# Designing a minibinder against a caspase-like domain

The binder covers a surface of helices and strands, where greasy side chains mingle with charged ones, on a peptidase C14 caspase domain-containing protein from Nostocales.

Target sequence: MSRDALVVGINTYSYERLSNLTAPAQDAEAISKFLEEYGEFNVKRLPAVKDKQNNTIRVGQKTQVSLTQLEEAIVQLFKPEGKNIPDTALLYFSGHGLRKSRGGIHQGFLAPSDVNPDLANWGLSLQWLRQLLQESEVKQQIIWLDCCQYWVLREVGNRALLEQVYFINCNREERRKWFFSTYYAKLLAITSK

Starting binder, 63 residues: GYEEILEELKEILEKHDVDSDIREILVGILKELAKRYKDEVIKLDLEIEKDGNEYEYDLKAER

Predicted complex (target, then binder):
């Protein structure tokens, strides 16, 4: 029984309207260690850097993650080439999320480092992610989104071949009394028999 | 408190017959994140899709 995880923590952003962060990479590293130690997951970190002090791989705190890198890693997690389909695939993402609104239609995105809506790069579409999950042969899918600006997808796919799918999403609500940021964890779970 | 949101998550996952090892992993992730959210409101929006049905839950905890 195999368990694969992609753990993403993005601190750095090129787009001037998005602030750099400090918590996502640290949170992603903590989750990576938890999944390896207690969950027996085969974990891929993004961005990955080698810690030369102890020759281990960690989530890089200043390393950029392009849209292409993020998409390719997520595809490899849920639609790996060959016949080594894991029993469980888990995506953890921490970083900025973006919301595109047009004509009352709202679309959610996960922001890679090179997100730039002014150049039509909105980041990784959550609609695209849900379609990828529908086409994936992985039986247990867990999506944990820990991002500041994210909304729940209403177009959750129904997959008769899926036994369990979990989404975890973080919504952030800022009020005047909350000039200090508040983090929310959102678990979005999809399971099927 | 934070212990209440962890227990609510456990109960919801049990209600939907989520495998016990997966339940422990999900609760464990939330517990690790709660340690790191030192002074925050924790809001967990949970969506479970099973056998063509969708279930949505909103869980909230304050320190």
């Amino acid at each position: 029984m195999s368990r694969d995880a992609l753990v993403v923590g993005i601190n750095t952003y090129s787009y001037e309207r998005l602030s750099n962060l400090t918590a996502p990479a640290q949170d992603a590293e903590a989750i990576s260690k938890f999944l390896e130690e207690y969950g027996e997951f085969n974990v891929k970190r993004l961005p990955a850097v080698k810690d030369k002090q102890n020759n281990t791989i960690r989530v890089g705190q200043k390393t950029q993650v392009s849209l292409t890198q993020l998409e390719e890693a997520i595809v490899q997690l849920f639609k790996p080439e060959g016949k080594n389909i894991p029993d469980t695939a888990l995506l953890y993402f921490s970083g900025h999320g973006l919301r595109k609104s047009r004509g009352g239609i709202h679309q959610g995105f996960l922001a890679p480092s090179d997100v730039n809506p002014d150049l039509a790069n909105w980041g990784l579409s959550l609609q695209w992610l849900r379609q990828l999950l529908q086409e994936s042969e992985v039986k247990q899918q867990i999506i944990w989104l820990d991002c500041c600006q994210y909304w729940v997808l209403r177009e959750v796919g129904n997959r008769a071949l899926l036994e369990q799918v979990y989404f975890i999403n973080c919504n952030r609500e800022e009020r005047r009394k909350w000039f200090f940021s508040t983090y929310y964890a959102k678990l979005l779970a999809i399971t099927s028999k | 408190g934070y212990e209440e949101i962890l227990e609510e998550l456990k109960e919801i996952l049990e209600k939907h017959d989520v495998d016990s090892d997966i339940r422990e992993i999900l609760v464990g992730i939330l517990k690790e994140l709660a340690k790191r959210y030192k002074d925050e409101v924790i809001k967990l929006d949970l969506e479970i899709e099973k056998d063509g049905n969708e279930y949505e839950y909103d869980l909230k905890a304050e320190r």

All structures here are computer models, and every effect on binding is predicted from them rather than measured.

At the start, the binder's second helix lays I25, L26, I29, L30 and L33 against a hydrophobic patch that includes target F34, F41, I142 and W144. Binder D21 and R36 form salt bridges with target R3 and D27, while the binder's first strand pairs with the target backbone. Each mutant is made from, and compared with, the best design so far, called the parent.

## V to K at position 18, L to F at position 44, G to A at position 52

Q: What comes of two loop replacements and a larger side chain on the first strand?

A: Predicted affinity falls sharply, and the parent stays. In the parent, L44 rests against target A185 and K186, while loop residues V18 and G52 have no lasting target contact. The mutant cannot be placed reliably on the target. Phenylalanine may crowd the strand, or losing glycine may strain a turn, but these possibilities cannot be separated.

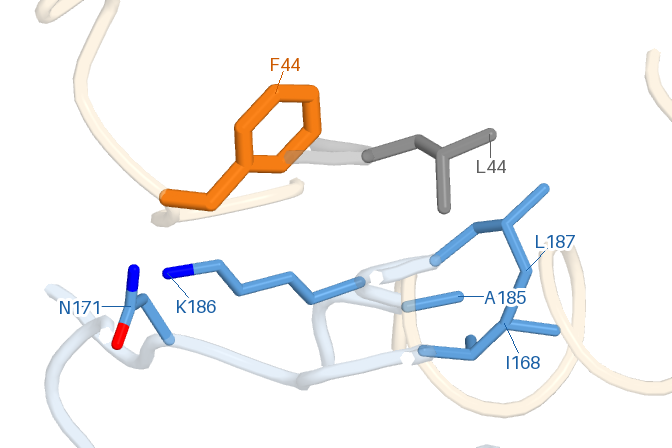
L to F at position 44, with the mutant overlaid on the parent's pose near target A185 and K186; in close-ups, old side chains are gray, new ones orange and target residues blue. Only one of the repeated predictions is pictured each time, with dashes for its possible hydrogen bonds; a bond that most other predictions lack is treated as absent in the text.

## I to H at position 29, R to P at position 36, E to D at position 47

Q: How does the binder respond to changes in both its second helix and its first strand?

A: The result is a steep fall in predicted affinity, so none is kept. The parent's I29 nestles against target F34, L35 and W144, and its R36 and E47 form salt bridges with target D27 and R130. No dependable pose emerges for the mutant. Plausibly, histidine is too polar for the greasy patch, or proline, lacking a backbone NH, disrupts the helix.

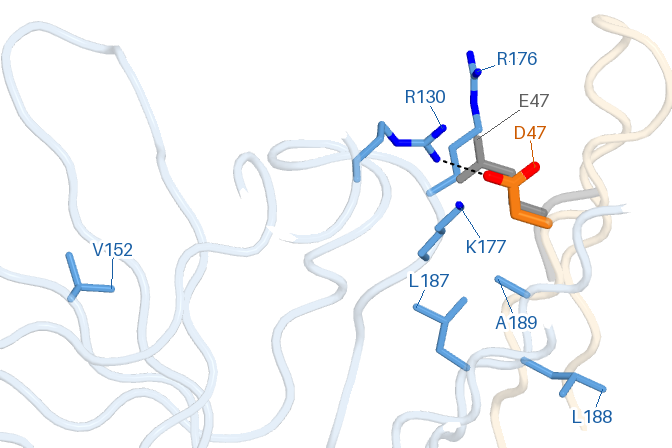
E to D at position 47, with target residues including R130 and L187.

## D to Y at position 45, E to I at position 47

Q: What happens when two acids on the first strand become bulky and uncharged?

A: Predicted affinity holds about level, and the parent is retained. Both original residues make backbone hydrogen bonds with target L187, and E47 also pairs with target R130. The binder shifts, leaving Y45 and I47 only grazing the stretch around target K186. This suggests that the original strand contacts are dispensable.

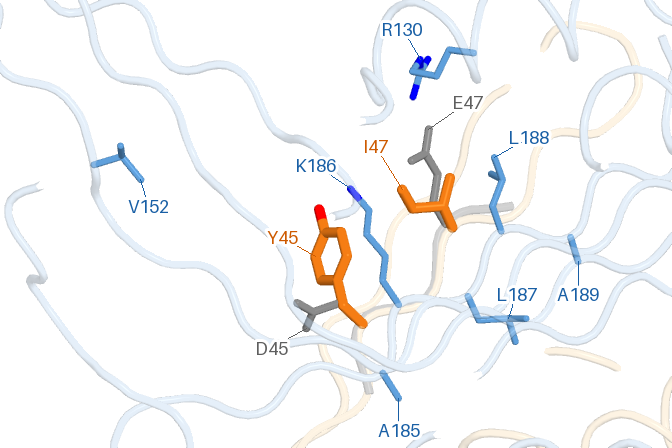
D to Y at position 45 and E to I at position 47, beside target R130, K186 and L187.

## L to I at position 26, E to D at position 40

Q: What do two conservative replacements, in the second helix and the following loop, do?

A: Predicted affinity rises, and this mutant becomes the parent. Binder L26 lies against target I142, W144 and L187; in the shifted pose, I26 keeps only I142. Position 40 has no stable target contact with either acid. Isoleucine branches closer to the backbone and may seat the helix differently, but the contacts do not explain the gain, and neither replacement can claim it alone.

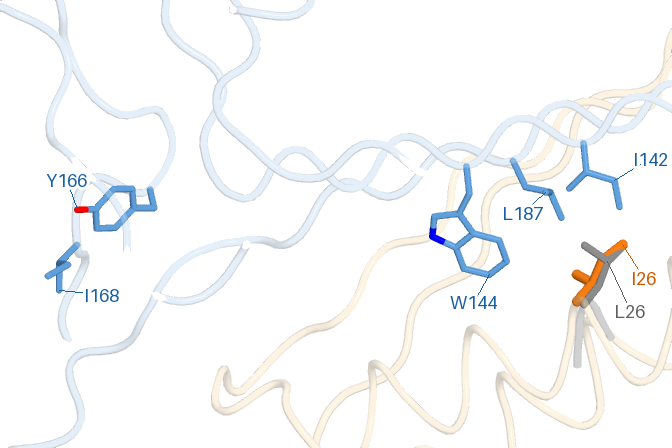
L to I at position 26, with target I142, W144 and L187.

## V to S at position 18, L to E at position 33, R to Y at position 36

Q: What follows when the second helix gains an acid and loses a base, alongside a loop change?

A: Down goes predicted affinity, by a wide margin, and the parent stands. Binder L33 fits against target D27, I31, Y92 and W144. E33 hydrogen-bonds to Y92 and W144, but brings negative charge close to target D146. Y36 gives up arginine's salt bridge with target D27 and leans on target R172, while position 18 stays clear of the interface. A likely cost is placing a carboxylate in a greasy site beside another acid, though that replacement is not isolated.

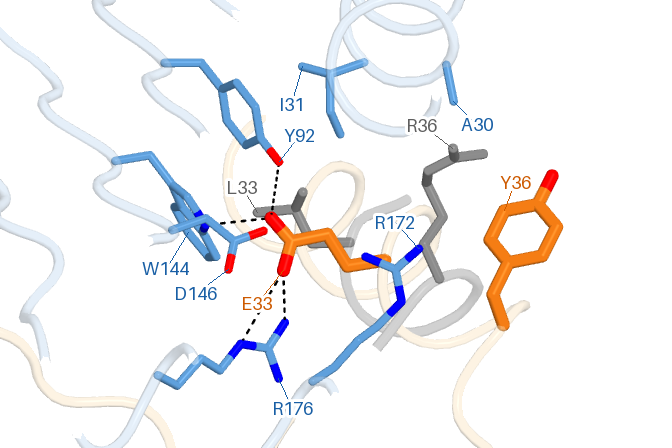
L to E at position 33 and R to Y at position 36, with target Y92, W144, D146 and R172.

## D to L at position 39, K to L at position 50

Q: How do leucines fare in place of charged loop and strand residues?

A: Predicted affinity falls, and both are discarded. Position 39 has no persistent target contact before or after. On the strand, K50 only brushes target T191, whereas L50 settles against target A189. As the binder moves, its Y37 gains a hydrogen bond to target D27 and its R36 loses packing there. These exchanges give no clear explanation, although exposed leucine is generally a poor substitute for a solvated charge.

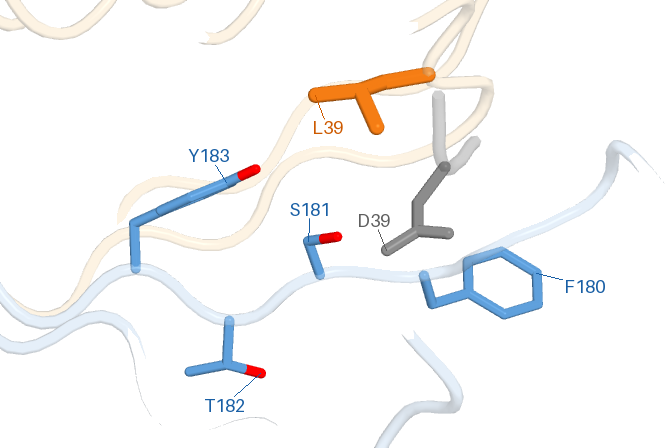
D to L at position 39, with target F180, S181, T182 and Y183.

## V to T at position 18, I to T at position 48

Q: What is the effect of threonine at a loop site and a strand site?

A: A large fall in predicted affinity leaves the parent in place. Its V18 makes no regular target contact, and its I48 merely skims target A189. The mutant has no trustworthy pose. So little contact cannot account for the loss; these hydrophobic residues may instead support the binder's own fold.

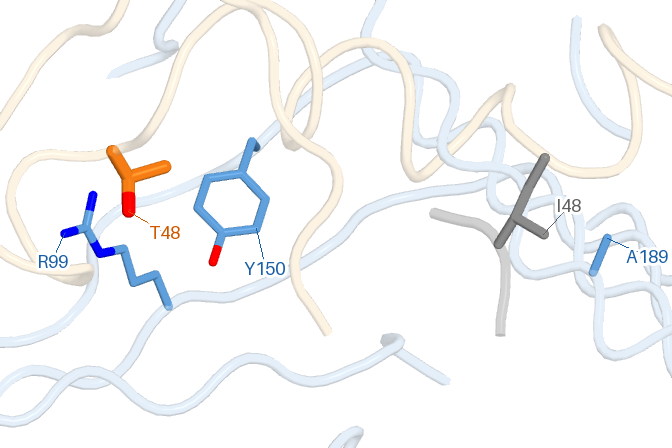
I to T at position 48, with the mutant overlaid on the parent's pose near target R99, Y150 and A189.

## I to M at position 5, E to D at position 24, Y to H at position 37

Q: What results from changing both helices and the loop after the second?

A: Predicted affinity rises, and all three replacements pass into a new parent. Position 5, in the first helix, remains off the interface. Binder E24 hardly reaches target F34, but the shorter D24 packs against and hydrogen-bonds to target Y38, which binder I25 now touches too. Y37 has no firm contact in the outgoing parent, whereas H37 packs against and hydrogen-bonds to target D27.

Histidine can donate a hydrogen bond to a carboxylate, so it suits this acidic spot. The new contacts at either end of the helix may outweigh those lost at binder I26 and R36, but the credit belongs to the set.

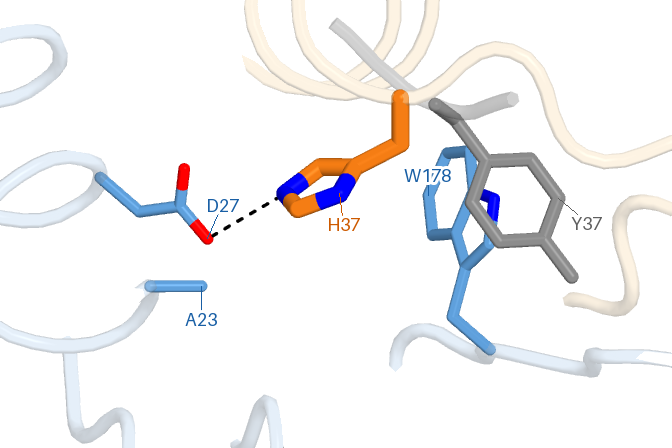
Y to H at position 37, with the old binder overlaid on the new pose near target A23 and D27.

## G to H at position 28, R to E at position 36, E to D at position 54

Q: What do added bulk and a reversed charge on the second helix do, together with a shorter acid on the second strand?

A: Predicted affinity falls a long way, so the parent is unchanged. Binder R36 forms a salt bridge with target D27, whereas E36 sets acid beside acid. G28 scarcely touches target F34; H28 presses on target Y38, and binder D24 loses its contacts there. Position 54 stays away from the target. Charge repulsion is a reasonable suspect, possibly joined by crowding at position 28.

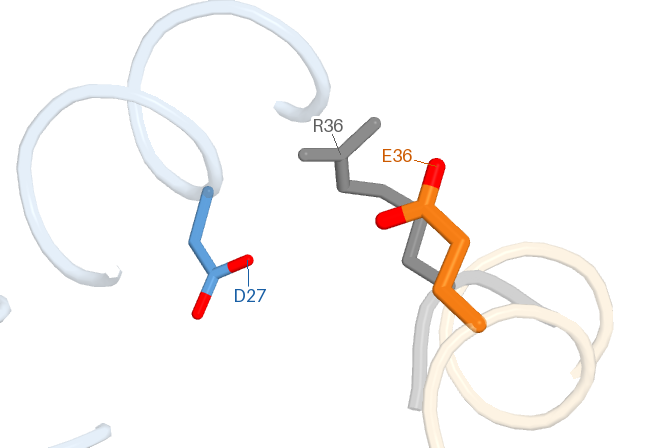
R to E at position 36, with the old binder overlaid on the new pose beside target D27.

## E to I at position 49, R to P at position 63

Q: What happens when the first strand and the final residue each lose a charge?

A: There is little change in predicted affinity, and neither is adopted. Neither original residue holds a target contact. I49 just grazes target R130, and P63 stays off the interface. Binder D24 and I25 slip away from target Y38, hinting that those contacts are not essential.

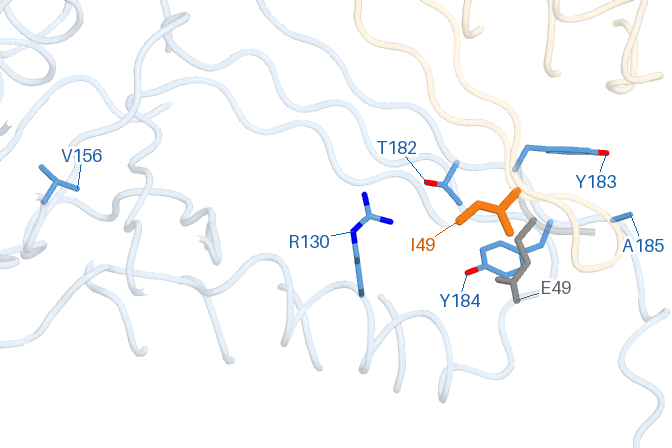
E to I at position 49, with target residues including R130 and V156.

## R to L at position 36, E to R at position 47

Q: How does replacing two salt-bridging residues play out?

A: Predicted affinity stays about the same, and the parent carries on. L36 cannot make arginine's salt bridge with target D27, but packs against D27 and A30. R47 turns an attraction to target R130 into a meeting of like charges, and binder D24 loses its hydrogen bond to target Y38. Apparently neither bridge is required. Leucine may be tolerated because it preserves helical structure and local packing without adding a repelling charge.

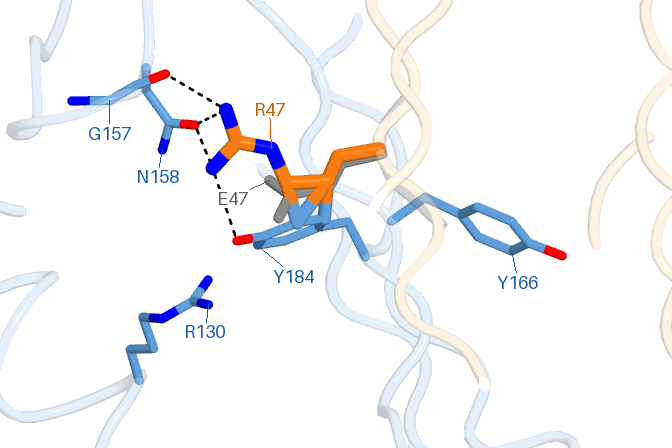
E to R at position 47, with the old binder overlaid on the new pose near target R130 and Y166.

## H to I at position 16, E to I at position 49, E to T at position 54

Q: What comes of branched side chains in the first helix and both strands?

A: Predicted affinity is essentially unmoved, so these are set aside. None of the original residues engages the target, and nor does I16. I49 now lies against target L162 and E163, with a backbone hydrogen bond to V165, while T54 brushes target R159. Binder V18 and I22 also gain packing, but I25 leaves target Y38 and G39. The gains and losses may cancel.

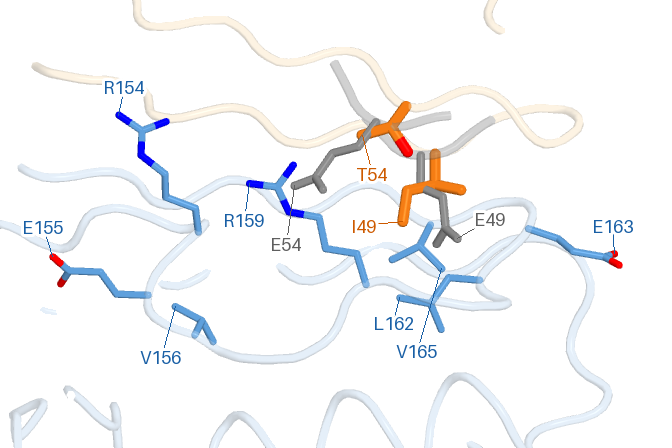
E to I at position 49 and E to T at position 54, with target R159, L162, E163 and V165.

## D to N at position 24, E to A at position 49

Q: What does neutralizing a helix acid and a strand acid do?

A: The parent stays, with predicted affinity about equal in the two designs. N24 keeps aspartate's packing against target Y38 but loses the hydrogen bond. Position 49 has no sustained contact either way. A negative charge therefore seems optional at both sites.

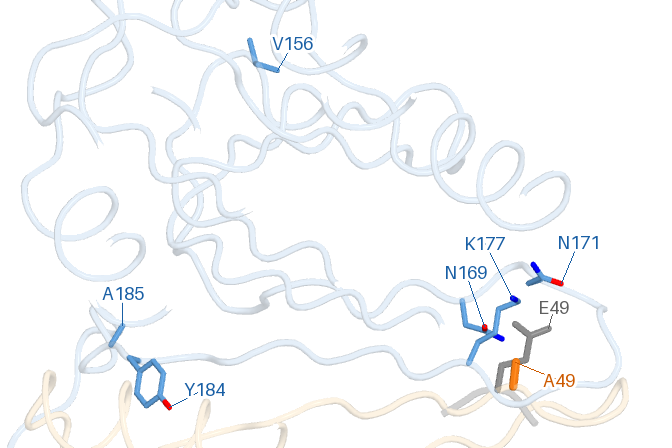
E to A at position 49, with target residues including V156 and Y184.

## V to F at position 18, E to K at position 47, D to S at position 51

Q: How does a charge reversal on the first strand fare alongside two loop replacements?

A: No clear change in predicted affinity appears, and the parent is kept. K47 trades glutamate's salt bridge with target R130 for packing against target K186. Position 18 still sits clear of the target, and S51 lightly touches target S192, where D51 has no contact. Binder I26 regains target I142. The strand seems able to find alternative resting places.

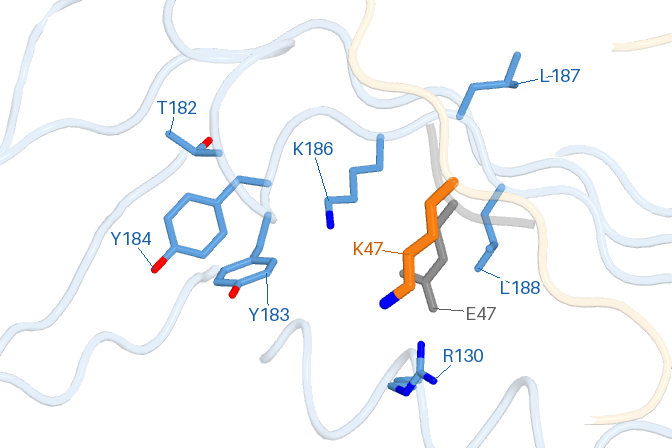
E to K at position 47, with target R130, K186 and L187.

## I to L at position 26, E to I at position 47

Q: What happens when leucine returns to the second helix and the first strand gains isoleucine?

A: Predicted affinity remains roughly level, and the parent is not replaced. I26 makes only glancing contact with target W144, whereas L26 packs against I142 and W144. I47 exchanges the salt bridge with target R130 for contact with target Y166, and binder D24 and I25 lose target Y38. Either hydrophobic isomer appears workable at position 26, which cautions against crediting the earlier gain to isoleucine alone.

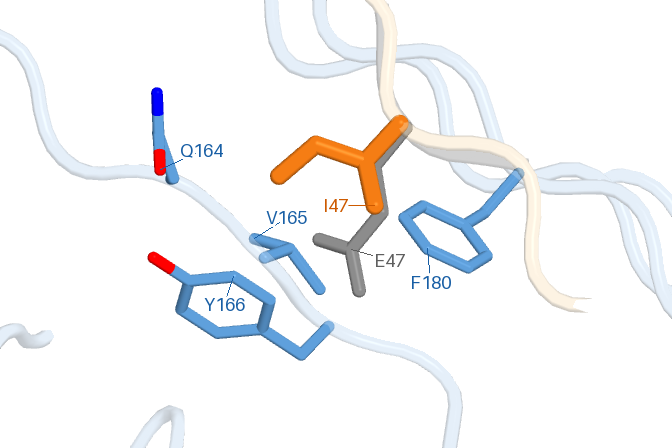
E to I at position 47, with the old binder overlaid on the new pose near target Y166 and F180.

## The best design and what the target wants

The best design has the sequence: GYEEMLEELKEILEKHDVDSDIRDIIVGILKELAKRHKDDVIKLDLEIEKDGNEYEYDLKAER

It carries I to M at position 5, E to D at position 24, L to I at position 26, Y to H at position 37 and E to D at position 40. Its predicted affinity exceeds that of the start, and its interface is modelled with confidence.

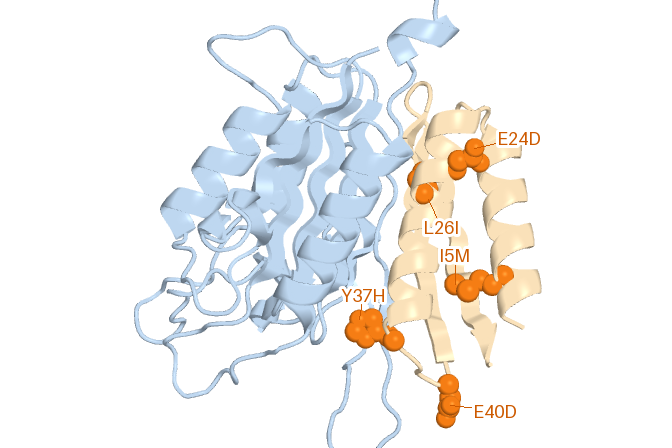
The final complex, with the target pale blue, the binder pale orange and side chains that differ from the start as orange spheres.

The predictions favor a helix with hydrophobic side chains at binder positions 25, 29, 30 and 33, covering target I31, F34, Y38, F41, Y92 and W144. Position 26 accepts leucine or isoleucine. Polar contacts flank this core: binder D21 pairs with target R3, and binder R36 and H37 meet target D27. Position 36 also tolerates leucine, and position 24 takes aspartate or asparagine beside target Y38.

On the strand, binder L44 rests on target W144 and F180, and binder D45 on target W151. This edge moves between models, and position 47 tolerates isoleucine, arginine or lysine despite losing its bridge to target R130.

The predictions argue against polar residues at binder positions 29 and 33, acids facing target D27 or crowding target D146, proline in the binding helix, and making binder V18 and I48 polar together. Each warning comes from combined replacements, so the share of any single one remains uncertain.